The target was phosphoribosyl-AMP cyclohydrolase.

Target sequence (residues cited without a prefix): MDFSLLKFSQDGLIPCIVQDADSGEVLMMAWMNADTLARTLQCGETVFWSRSRQEVWHKGATSGNTQKLVELRYDCDGDTLLARVRPAGPACHTGARSCFFRAFDAPTGS

Starting antibody Fv (heavy chain H: and light chain L:, each numbered sequentially): VH: QVQLQQWGAGLLKPSETLSLTCAVYGGSFSIYIESWIRQPPGKGLEWIGEIVDPRIISYNPSLKSRVTMSVDTSKNQFSLKVSSVTAADTAVYFCARIYILGKARAVWGKGTTVTVSS VL: QSVLTQPPSASGTPGQRVSISCSGSSSNIRSSTVWWYQQLPGTAPKLLIFRNDERPSGVPDRFSGSKSGTSASLAISGLRSEDEADYYCAAWDVDTDSQVFGTGTKVTVL

Predicted structure:
């Protein structure tokens, strides 16, 4: 696929939403650059760019909690990726299946 | 049914430039990676490089200074050039396309025998 | 330069199980996915296993792959005469930013 359909930020980054391909659950979001996106395709597992560590981050390479790529989509403006994956384990370093396990209180009544 | 056909000059003198082309017929719309791999006589496989995107190409570090790969999307073709060849570049050269989503599929060219004479 | 080490040969009789090891390092096998290729005499290689243990369509389930730490293994159960071929493992090496092949294993069916 030609990456020219994608719009990377000025810092060369694109956000990637990670979704469980079977359940539809949103697991996490992280950033890629063109190089880590290419490595995601090469190895078939999600590879991100860590903004805080300024380094390549192959999700689960050490822990075993990898995310096998099933499908890759991009949004209508091409500035966001959706990676549909089969996770080998928790997406969150806390052990939670999804990083989105905390919620703000729901409004009472309406 | 995806098929790869490859061509290029098979007999070279030292210092010449090897130039090979691979055309893809019947392809699918799915995401793919294209690569060149060579095999010297009686030896194993050696990766030359791969194209993920026309502007994202990775090369074997030991060959990088002499190798250029490119793609012509309008013709569904990708190419390899190796400059300043020596006898060490004698090998069978293969092109391949790997479709990576879902169940991966690889399609290979039949190989081009390249001989660098003395 | 990184190299993935395989035994130069392996053999078995029809119906036996044959295993081929692939020894690498933290920069390749542990940090990426392992792919296996079969090369029949006089032909181009064929993808046999991708992403450590997955089979492409048309590859029989008697071929299986596994990965542990810095090593990988290909197993051929129910060995058949048509399995006589050379077998190569491959993985991306993150230190050299390149794919590396194993040294190759010639399987002979006795």
């Amino acid at each position: 696929m030609d990456f020219s359909l994608l719009k990377f930020s000025q810092d060369g980054l694109i956000p990637c939403i990670v979704q469980d391909a079977d359940s539809g659950e949103v697991l996490m979001m992280a950033w890629m650059n063109a190089d880590t996106l290419a490595r995601t395709l090469q190895c078939g597992e999600t590879v991100f760019w860590s903004r805080s560590r300024q380094e390549v981050w192959h999700k689960g390479a050490t822990s075993g909690n990898t995310q096998k790529l099933v499908e890759l989509r991009y949004d209508c403006d091409g500035d966001t990726l959706l990676a549909r994956v089969r996770p080998a384990g928790p997406a969150c370093h806390t052990g939670a299946r999804s990083c989105f396990f905390r919620a703000f209180d729901a409004p009472t009544g309406s | 049914q995806v098929q790869l056909q490859q061509w290029g000059a098979g007999l070279l003198k030292p210092s010449e430039t090897l130039s090979l082309t691979c055309a893809v017929y019947g392809g699918s719309f799915s995401i793919y990676i294209e690569s060149w791999i060579r095999q010297p006589p009686g030896k194993g496989l050696e990766w030359i490089g791969e194209i993920v995107d026309p502007r994202i190409i990775s090369y074997n570090p030991s060959l990088k200074s002499r190798v250029t790969m490119s793609v012509d999307t309008s013709k569904n073709q990708f190419s390899l050039k190796v400059s300043s060849v020596t006898a060490a570049d004698t090998a069978v050269y293969f092109c391949a396309r790997i479709y990576i989503l879902g169940k991966a599929r690889a399609v290979w060219g039949k190989g081009t025998t390249v001989t660098v004479s003395s | 330069q990184s190299v993935l080490t395989q035994p130069p040969s392996a053999s078995g009789t029809p119906g036996q199980r044959v295993s081929i090891s692939c020894s690498g390092s933290s920069s390749n096998i542990r940090s990426s996915t392992v792919w296996w290729y079969q090369q029949l005499p006089g032909t181009a290689p064929k993808l046999l296993i991708f992403r450590n243990d997955e089979r492409p369509s048309g590859v029989p389930d008697r071929f299986s792959g596994s990965k542990s730490g810095t090593s990988a293994s290909l197993a051929i159960s129910g060995l058949r005469s048509e399995d006589e071929a050379d077998y190569y493992c491959a993985a991306w090496d993150v230190d050299t930013d390149s794919q590396v092949f194993g040294t190759g294993t010639k399987v002979t069916v006795l």

Every structure and outcome described here came from a model's prediction, not from an experiment.

## Trial 1: H:S58T

The mutation H:S58T added a methyl group to a CDR-H2 serine that only grazed target Gln42. The binder bearing it was predicted to stick about as well as the starting design, which was retained. The threonine made no stable contact, so it apparently had little to contribute in this setting.

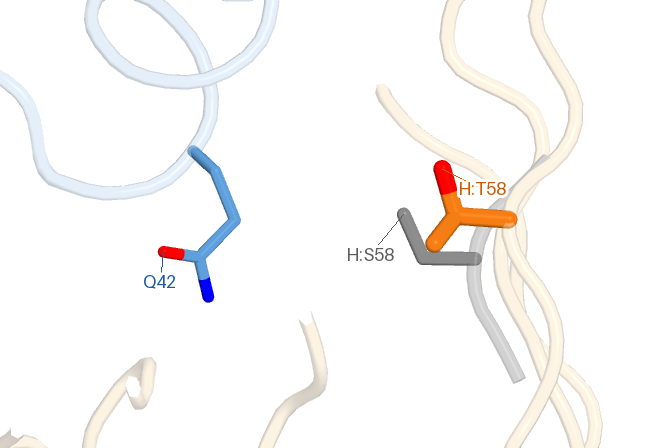
H:S58T beside Gln42, with the old side chain in gray, the new one in orange and target residues in blue. These views use one predicted model apiece and draw its polar contacts as dashes; only those that persist from model to model count as bonds in the text.

## Trial 2: H:R55E

In CDR-H2, H:R55E reversed the charge of an arginine that formed a salt bridge with Asp2 and lay against Ser4. Were it adopted, the target was expected to be held far more weakly. No reliable pose emerged, but exchanging attraction to Asp2 for repulsion was a plausible cause.

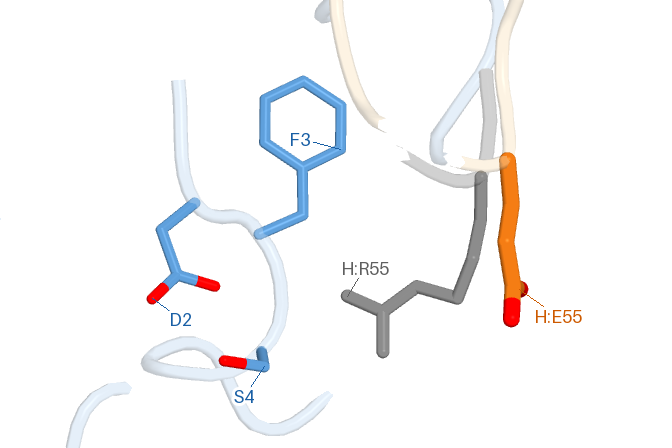
H:R55E with target Asp2, Phe3 and Ser4.

## Trial 3: L:T33F

L:T33F replaced a CDR-L1 threonine that hydrogen-bonded to the Cys43 backbone and rested against Cys43 and Glu45. With this mutation, the modelled binder bound far less avidly and could not be placed with confidence. Phenylalanine has no hydroxyl, and its ring may have been too large to sit so near the target's backbone.

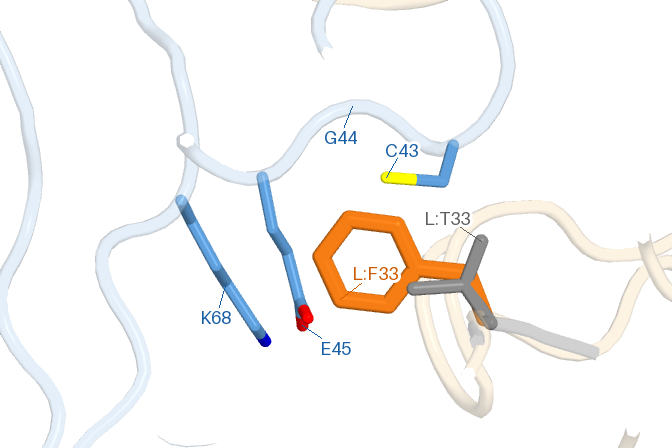
L:T33F laid onto the earlier design's pose, near target Cys43, Gly44, Glu45 and Lys68.

## Trial 4: L:V94L

L:V94L lengthened a CDR-L3 side chain that touched Arg39. With the leucine included, the binder closely tracked the starting design in predicted affinity. It touched Val56 instead, suggesting that one modest contact had been traded for another, and it was not kept.

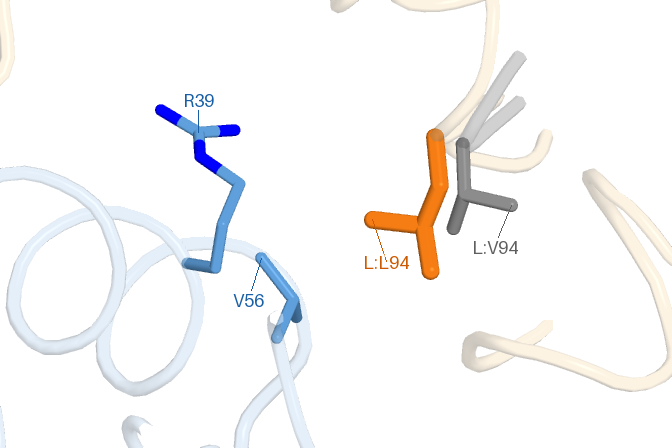
L:V94L with target Arg39 and Val56.

## Trial 5: H:R55W

H:R55W put an aromatic ring in place of the arginine that met Asp2 and Ser4. The binder bearing it was computed to stick far worse than the starting design. Tryptophan lay against Phe3 and Phe8, but this packing apparently could not make up for the salt bridge. Both replacements at this position thus pointed to the value of a positive charge.

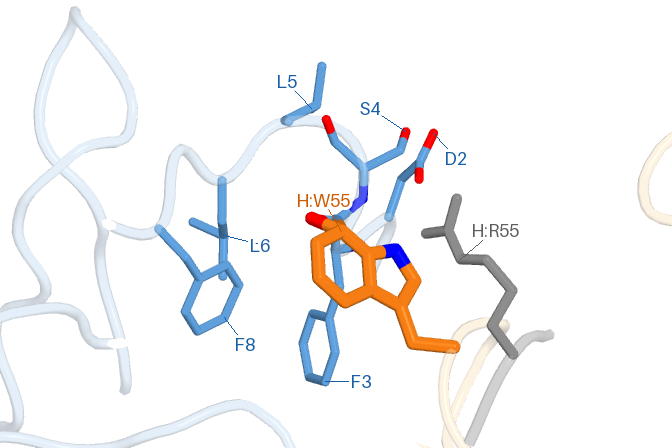
H:R55W with target Asp2 through Leu6 and Phe8.

## Trial 6: H:D53S

H:D53S removed a CDR-H2 carboxylate that lay near the like-charged Asp2. The aspartate also touched Phe3 and hydrogen-bonded to its backbone. Were serine adopted, the predicted hold on the target would be about equally tight, so the starting design stood. Serine still touched Phe3 but lacked the hydrogen bond, a loss that relief from repulsion may have offset.

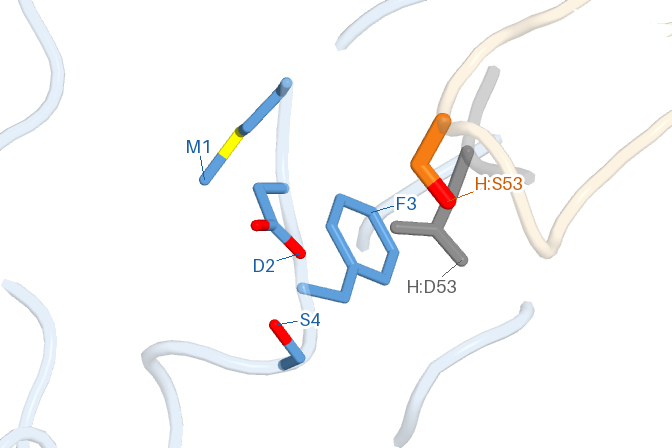
H:D53S with target Met1, Asp2, Phe3 and Ser4.

## Trial 7: L:Q99R

L:Q99R altered a CDR-L3 glutamine that had no lasting contact with the target. With arginine, the binder was predicted to bind more avidly, and it became the best design so far. L:Arg99 hydrogen-bonded to the backbone of Gln42, at the end of a target helix, probably because its longer side chain could reach that far. Nearby contacts also shifted, with L:Arg51 now engaging Lys68. The mutation was carried forward.

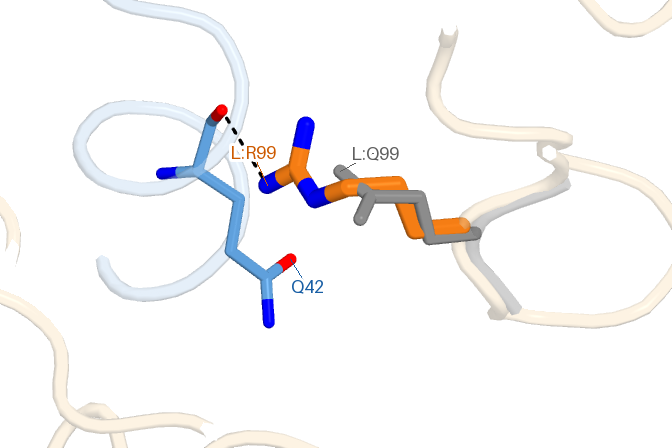
L:Q99R with target Gln42.

## Trial 8: H:D53W and H:I100Y

H:D53W replaced the aspartate bonded to the Phe3 backbone, while H:I100Y replaced a CDR-H3 isoleucine resting on Leu41. Were both adopted, the target was expected to be held far more weakly than by the best design so far.

The tyrosine touched Leu41 and Gly44 and hydrogen-bonded to the Leu41 backbone. The tryptophan met Met1 instead of Phe3, and the backbone hydrogen bond between H:Val52 and Met1 disappeared. Bulk near the target's N-terminus may have been responsible, although neither mutation was tried alone.

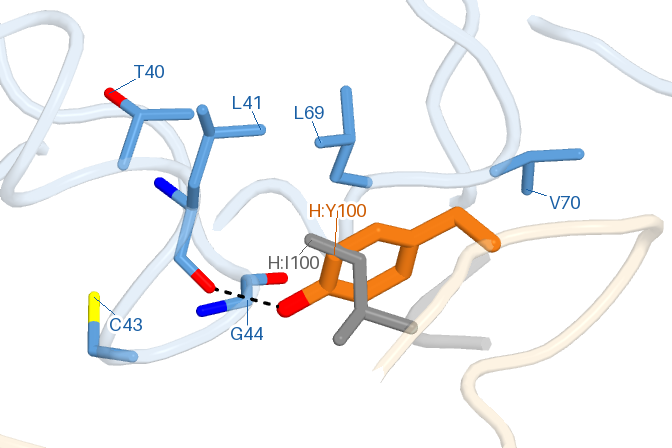
H:I100Y near target Thr40, Leu41, Gly44 and Leu69, with the old binder laid onto the new pose.

## Trial 9: H:D53R

H:D53R placed a positive charge where aspartate had contacted Phe3, close to Asp2. With it, the binder was computed to bind far less avidly than the best design so far. No dependable pose was obtained. Although the charge seemed complementary to Asp2, the earlier tolerance of serine suggested that arginine was too long for the site.

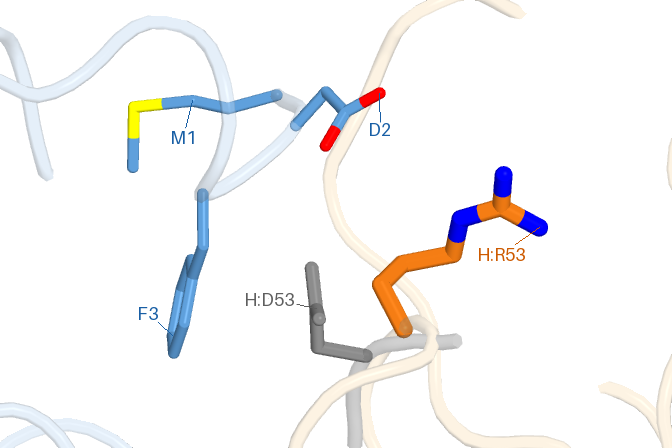
H:D53R with target Met1, Asp2 and Phe3.

## Trial 10: H:D53V and L:S32Q

H:D53V exchanged the same partner of Phe3 for valine, and L:S32Q enlarged a CDR-L1 serine that brushed Cys43 and His58. As long as both were included, the binder was predicted to fall far short of the best design so far. Its placement was too uncertain for contacts to explain the result. The branched, nonpolar valine, the longer glutamine or both could have been at fault.

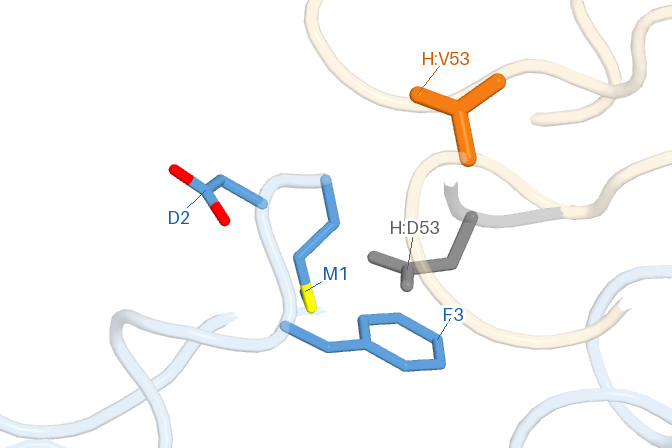
H:D53V with target Met1, Asp2 and Phe3.

## Trial 11: H:S58T

H:S58T was next made in the design containing L:Arg99, where the serine hydrogen-bonded to Gln42. The binder bearing it was predicted to stick better than the best design so far, and the mutation was kept.

Threonine preserved the bond, while H:Glu50 gained one to Gln42 and L:Arg51 gained one to the Val70 backbone. The methyl group may have steadied a polar network already rearranged by L:Q99R. Since the same mutation had been neutral in trial 1, its value evidently depended on its surroundings.

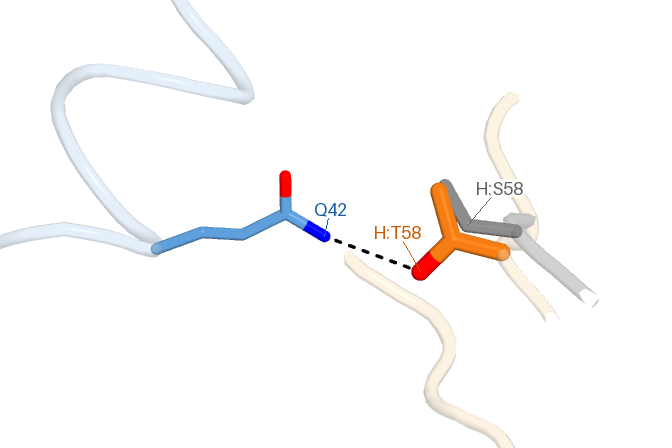
H:S58T with target Gln42.

## Trial 12: L:W92N

L:W92N removed a CDR-L3 indole ring that lay against Gln42 and Cys43. Were it adopted, the modelled hold on the target would be weaker. Asparagine scarcely reached either residue, and two heavy-chain backbone hydrogen bonds to Met1 were lost. The broad ring probably covered the end of the helix as a small polar group could not.

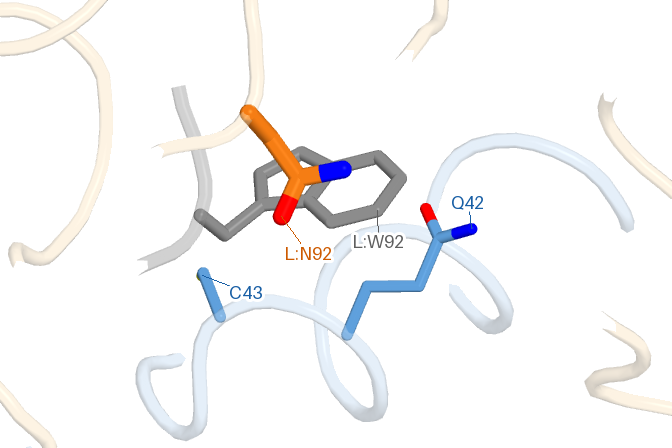
L:W92N with target Gln42 and Cys43.

## Trial 13: H:I56V and H:G102A

H:I56V shortened a CDR-H2 isoleucine touching Phe3, Ala34 and Ala38, and H:G102A added a methyl group to a CDR-H3 glycine that skimmed Val70. With the pair, the binder was expected to bind less avidly than the best design so far. Valine retained only Phe3, and alanine still only skimmed Val70. Lost packing against the helix was a reasonable explanation, though a cost from replacing the flexible glycine could not be excluded.

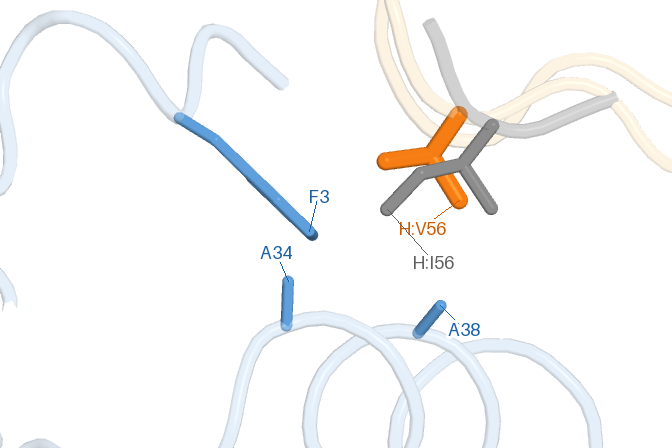
H:I56V with target Phe3, Ala34 and Ala38.

## Trial 14: H:E50T

H:E50T replaced the CDR-H2 glutamate that hydrogen-bonded to Gln42. As long as threonine was included, the binder underperformed the best design so far in predicted affinity. The new residue made only glancing contact with Gln42, and H:Ile31 came away from Leu41. Threonine can form hydrogen bonds, but here it was probably too short to do so.

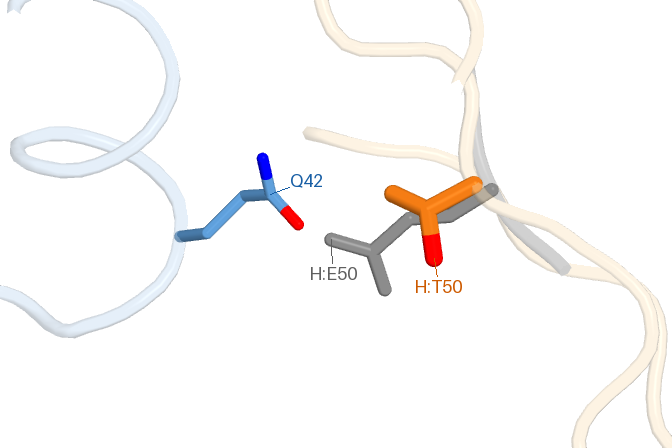
H:E50T with target Gln42.

## Trial 15: H:I56Y and L:N52D

H:I56Y replaced the isoleucine lying against Phe3, Ala34 and Ala38, while L:N52D gave a negative charge to a CDR-L2 position that hardly touched Lys68. The binder bearing both was computed to stick better than the best design so far, and both were retained.

Tyrosine lay along Asp35 and Ala38 and hydrogen-bonded to Asp35. The new aspartate formed a salt bridge with Lys68, although neighboring L:Asp53 lost its own. Each new residue suited its partner chemically, so the credit could not be assigned to either alone.

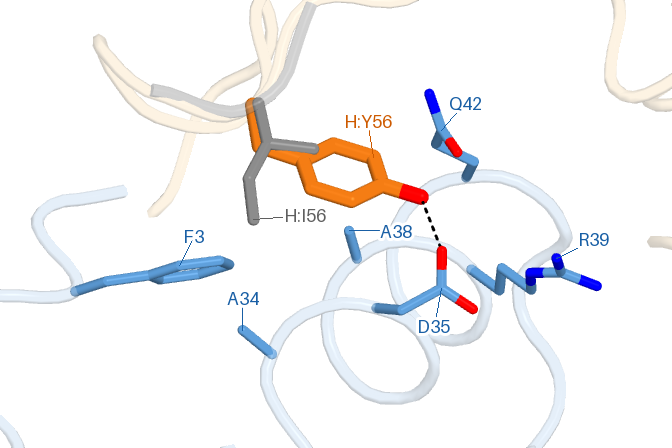
H:I56Y with target Phe3, Ala34, Asp35, Ala38, Arg39 and Gln42.

## Trial 16: H:E50S and L:R51Y

H:E50S shortened the glutamate bonded to Gln42. L:R51Y replaced a CDR-L2 arginine that hydrogen-bonded to the Leu69 backbone and sat near the like-charged Arg86. Were both adopted, the target was predicted to be held far more weakly.

Tyrosine kept a bond to the Leu69 backbone, touched Gly44 and bonded to Lys68 through its own backbone, whereas serine scarcely reached Gln42. The missing glutamate bond echoed trial 14 and probably contributed, but the tyrosine's share remained unknown.

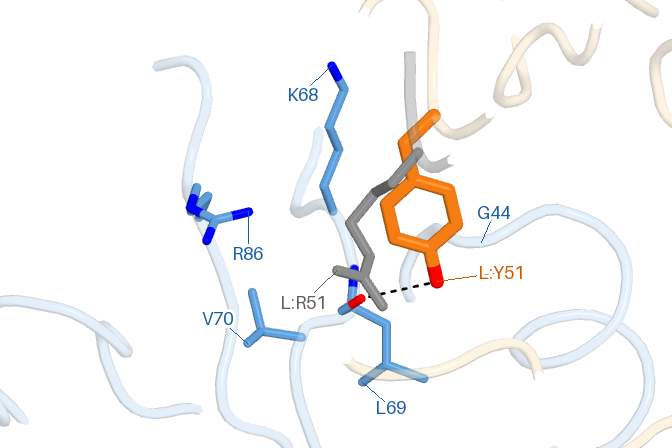
L:R51Y with target Gly44, Lys68, Leu69, Val70 and Arg86.

## The final design and the target's preferences

The best design overall came from trial 15 and carried H:I56Y, H:S58T, L:N52D and L:Q99R. It was predicted to bind far better than the starting design, with a confidently modelled interface.

Final sequence: VH: QVQLQQWGAGLLKPSETLSLTCAVYGGSFSIYIESWIRQPPGKGLEWIGEIVDPRYITYNPSLKSRVTMSVDTSKNQFSLKVSSVTAADTAVYFCARIYILGKARAVWGKGTTVTVSS VL: QSVLTQPPSASGTPGQRVSISCSGSSSNIRSSTVWWYQQLPGTAPKLLIFRDDERPSGVPDRFSGSKSGTSASLAISGLRSEDEADYYCAAWDVDTDSRVFGTGTKVTVL

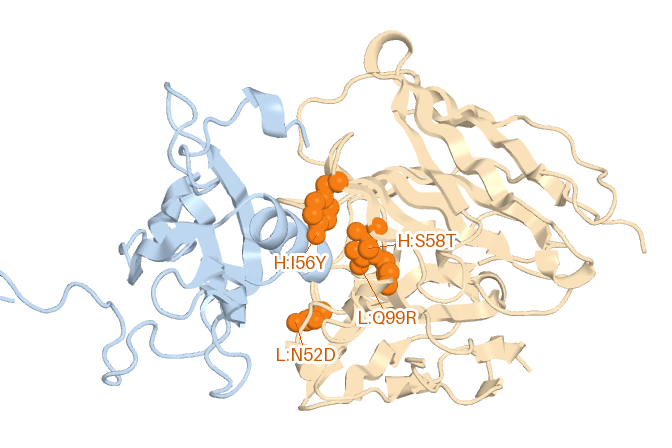
The final complex, with the target in pale blue, the binder in pale orange and side chains that differ from the start as orange spheres.

The predictions favored a binder that surrounded Gln42 at the end of the target helix. This called for a long hydrogen-bond acceptor at H:Glu50, a branched hydroxyl side chain at H:Thr58, a long donor at L:Arg99 and a broad ring at L:Trp92. Alongside them, H:Ile31, H:Val52 and H:Ile100 supplied nonpolar packing against Leu41, and H:Leu101 covered the strand from Leu69 to Leu72, although none was varied alone.

At the edges, the predictions favored complementary polar groups. H:Tyr56 at Asp35 and L:Asp52 at Lys68 were preferred as a pair, and the final model also joined L:Glu54 to Arg86 and L:Asp97 to Arg39. Near the target's N-terminus, the preference was for a small polar residue, aspartate or serine, at H:53 and for arginine at H:55, even though that arginine was not among the final model's main contacts.

The changes to avoid, by the same predictions, were arginine and possibly other bulky residues at H:53, an acidic or aromatic residue at H:55, a large ring in place of L:Thr33, and any of the tested shortenings of H:Glu50 or L:Trp92 that left Gln42 almost out of reach.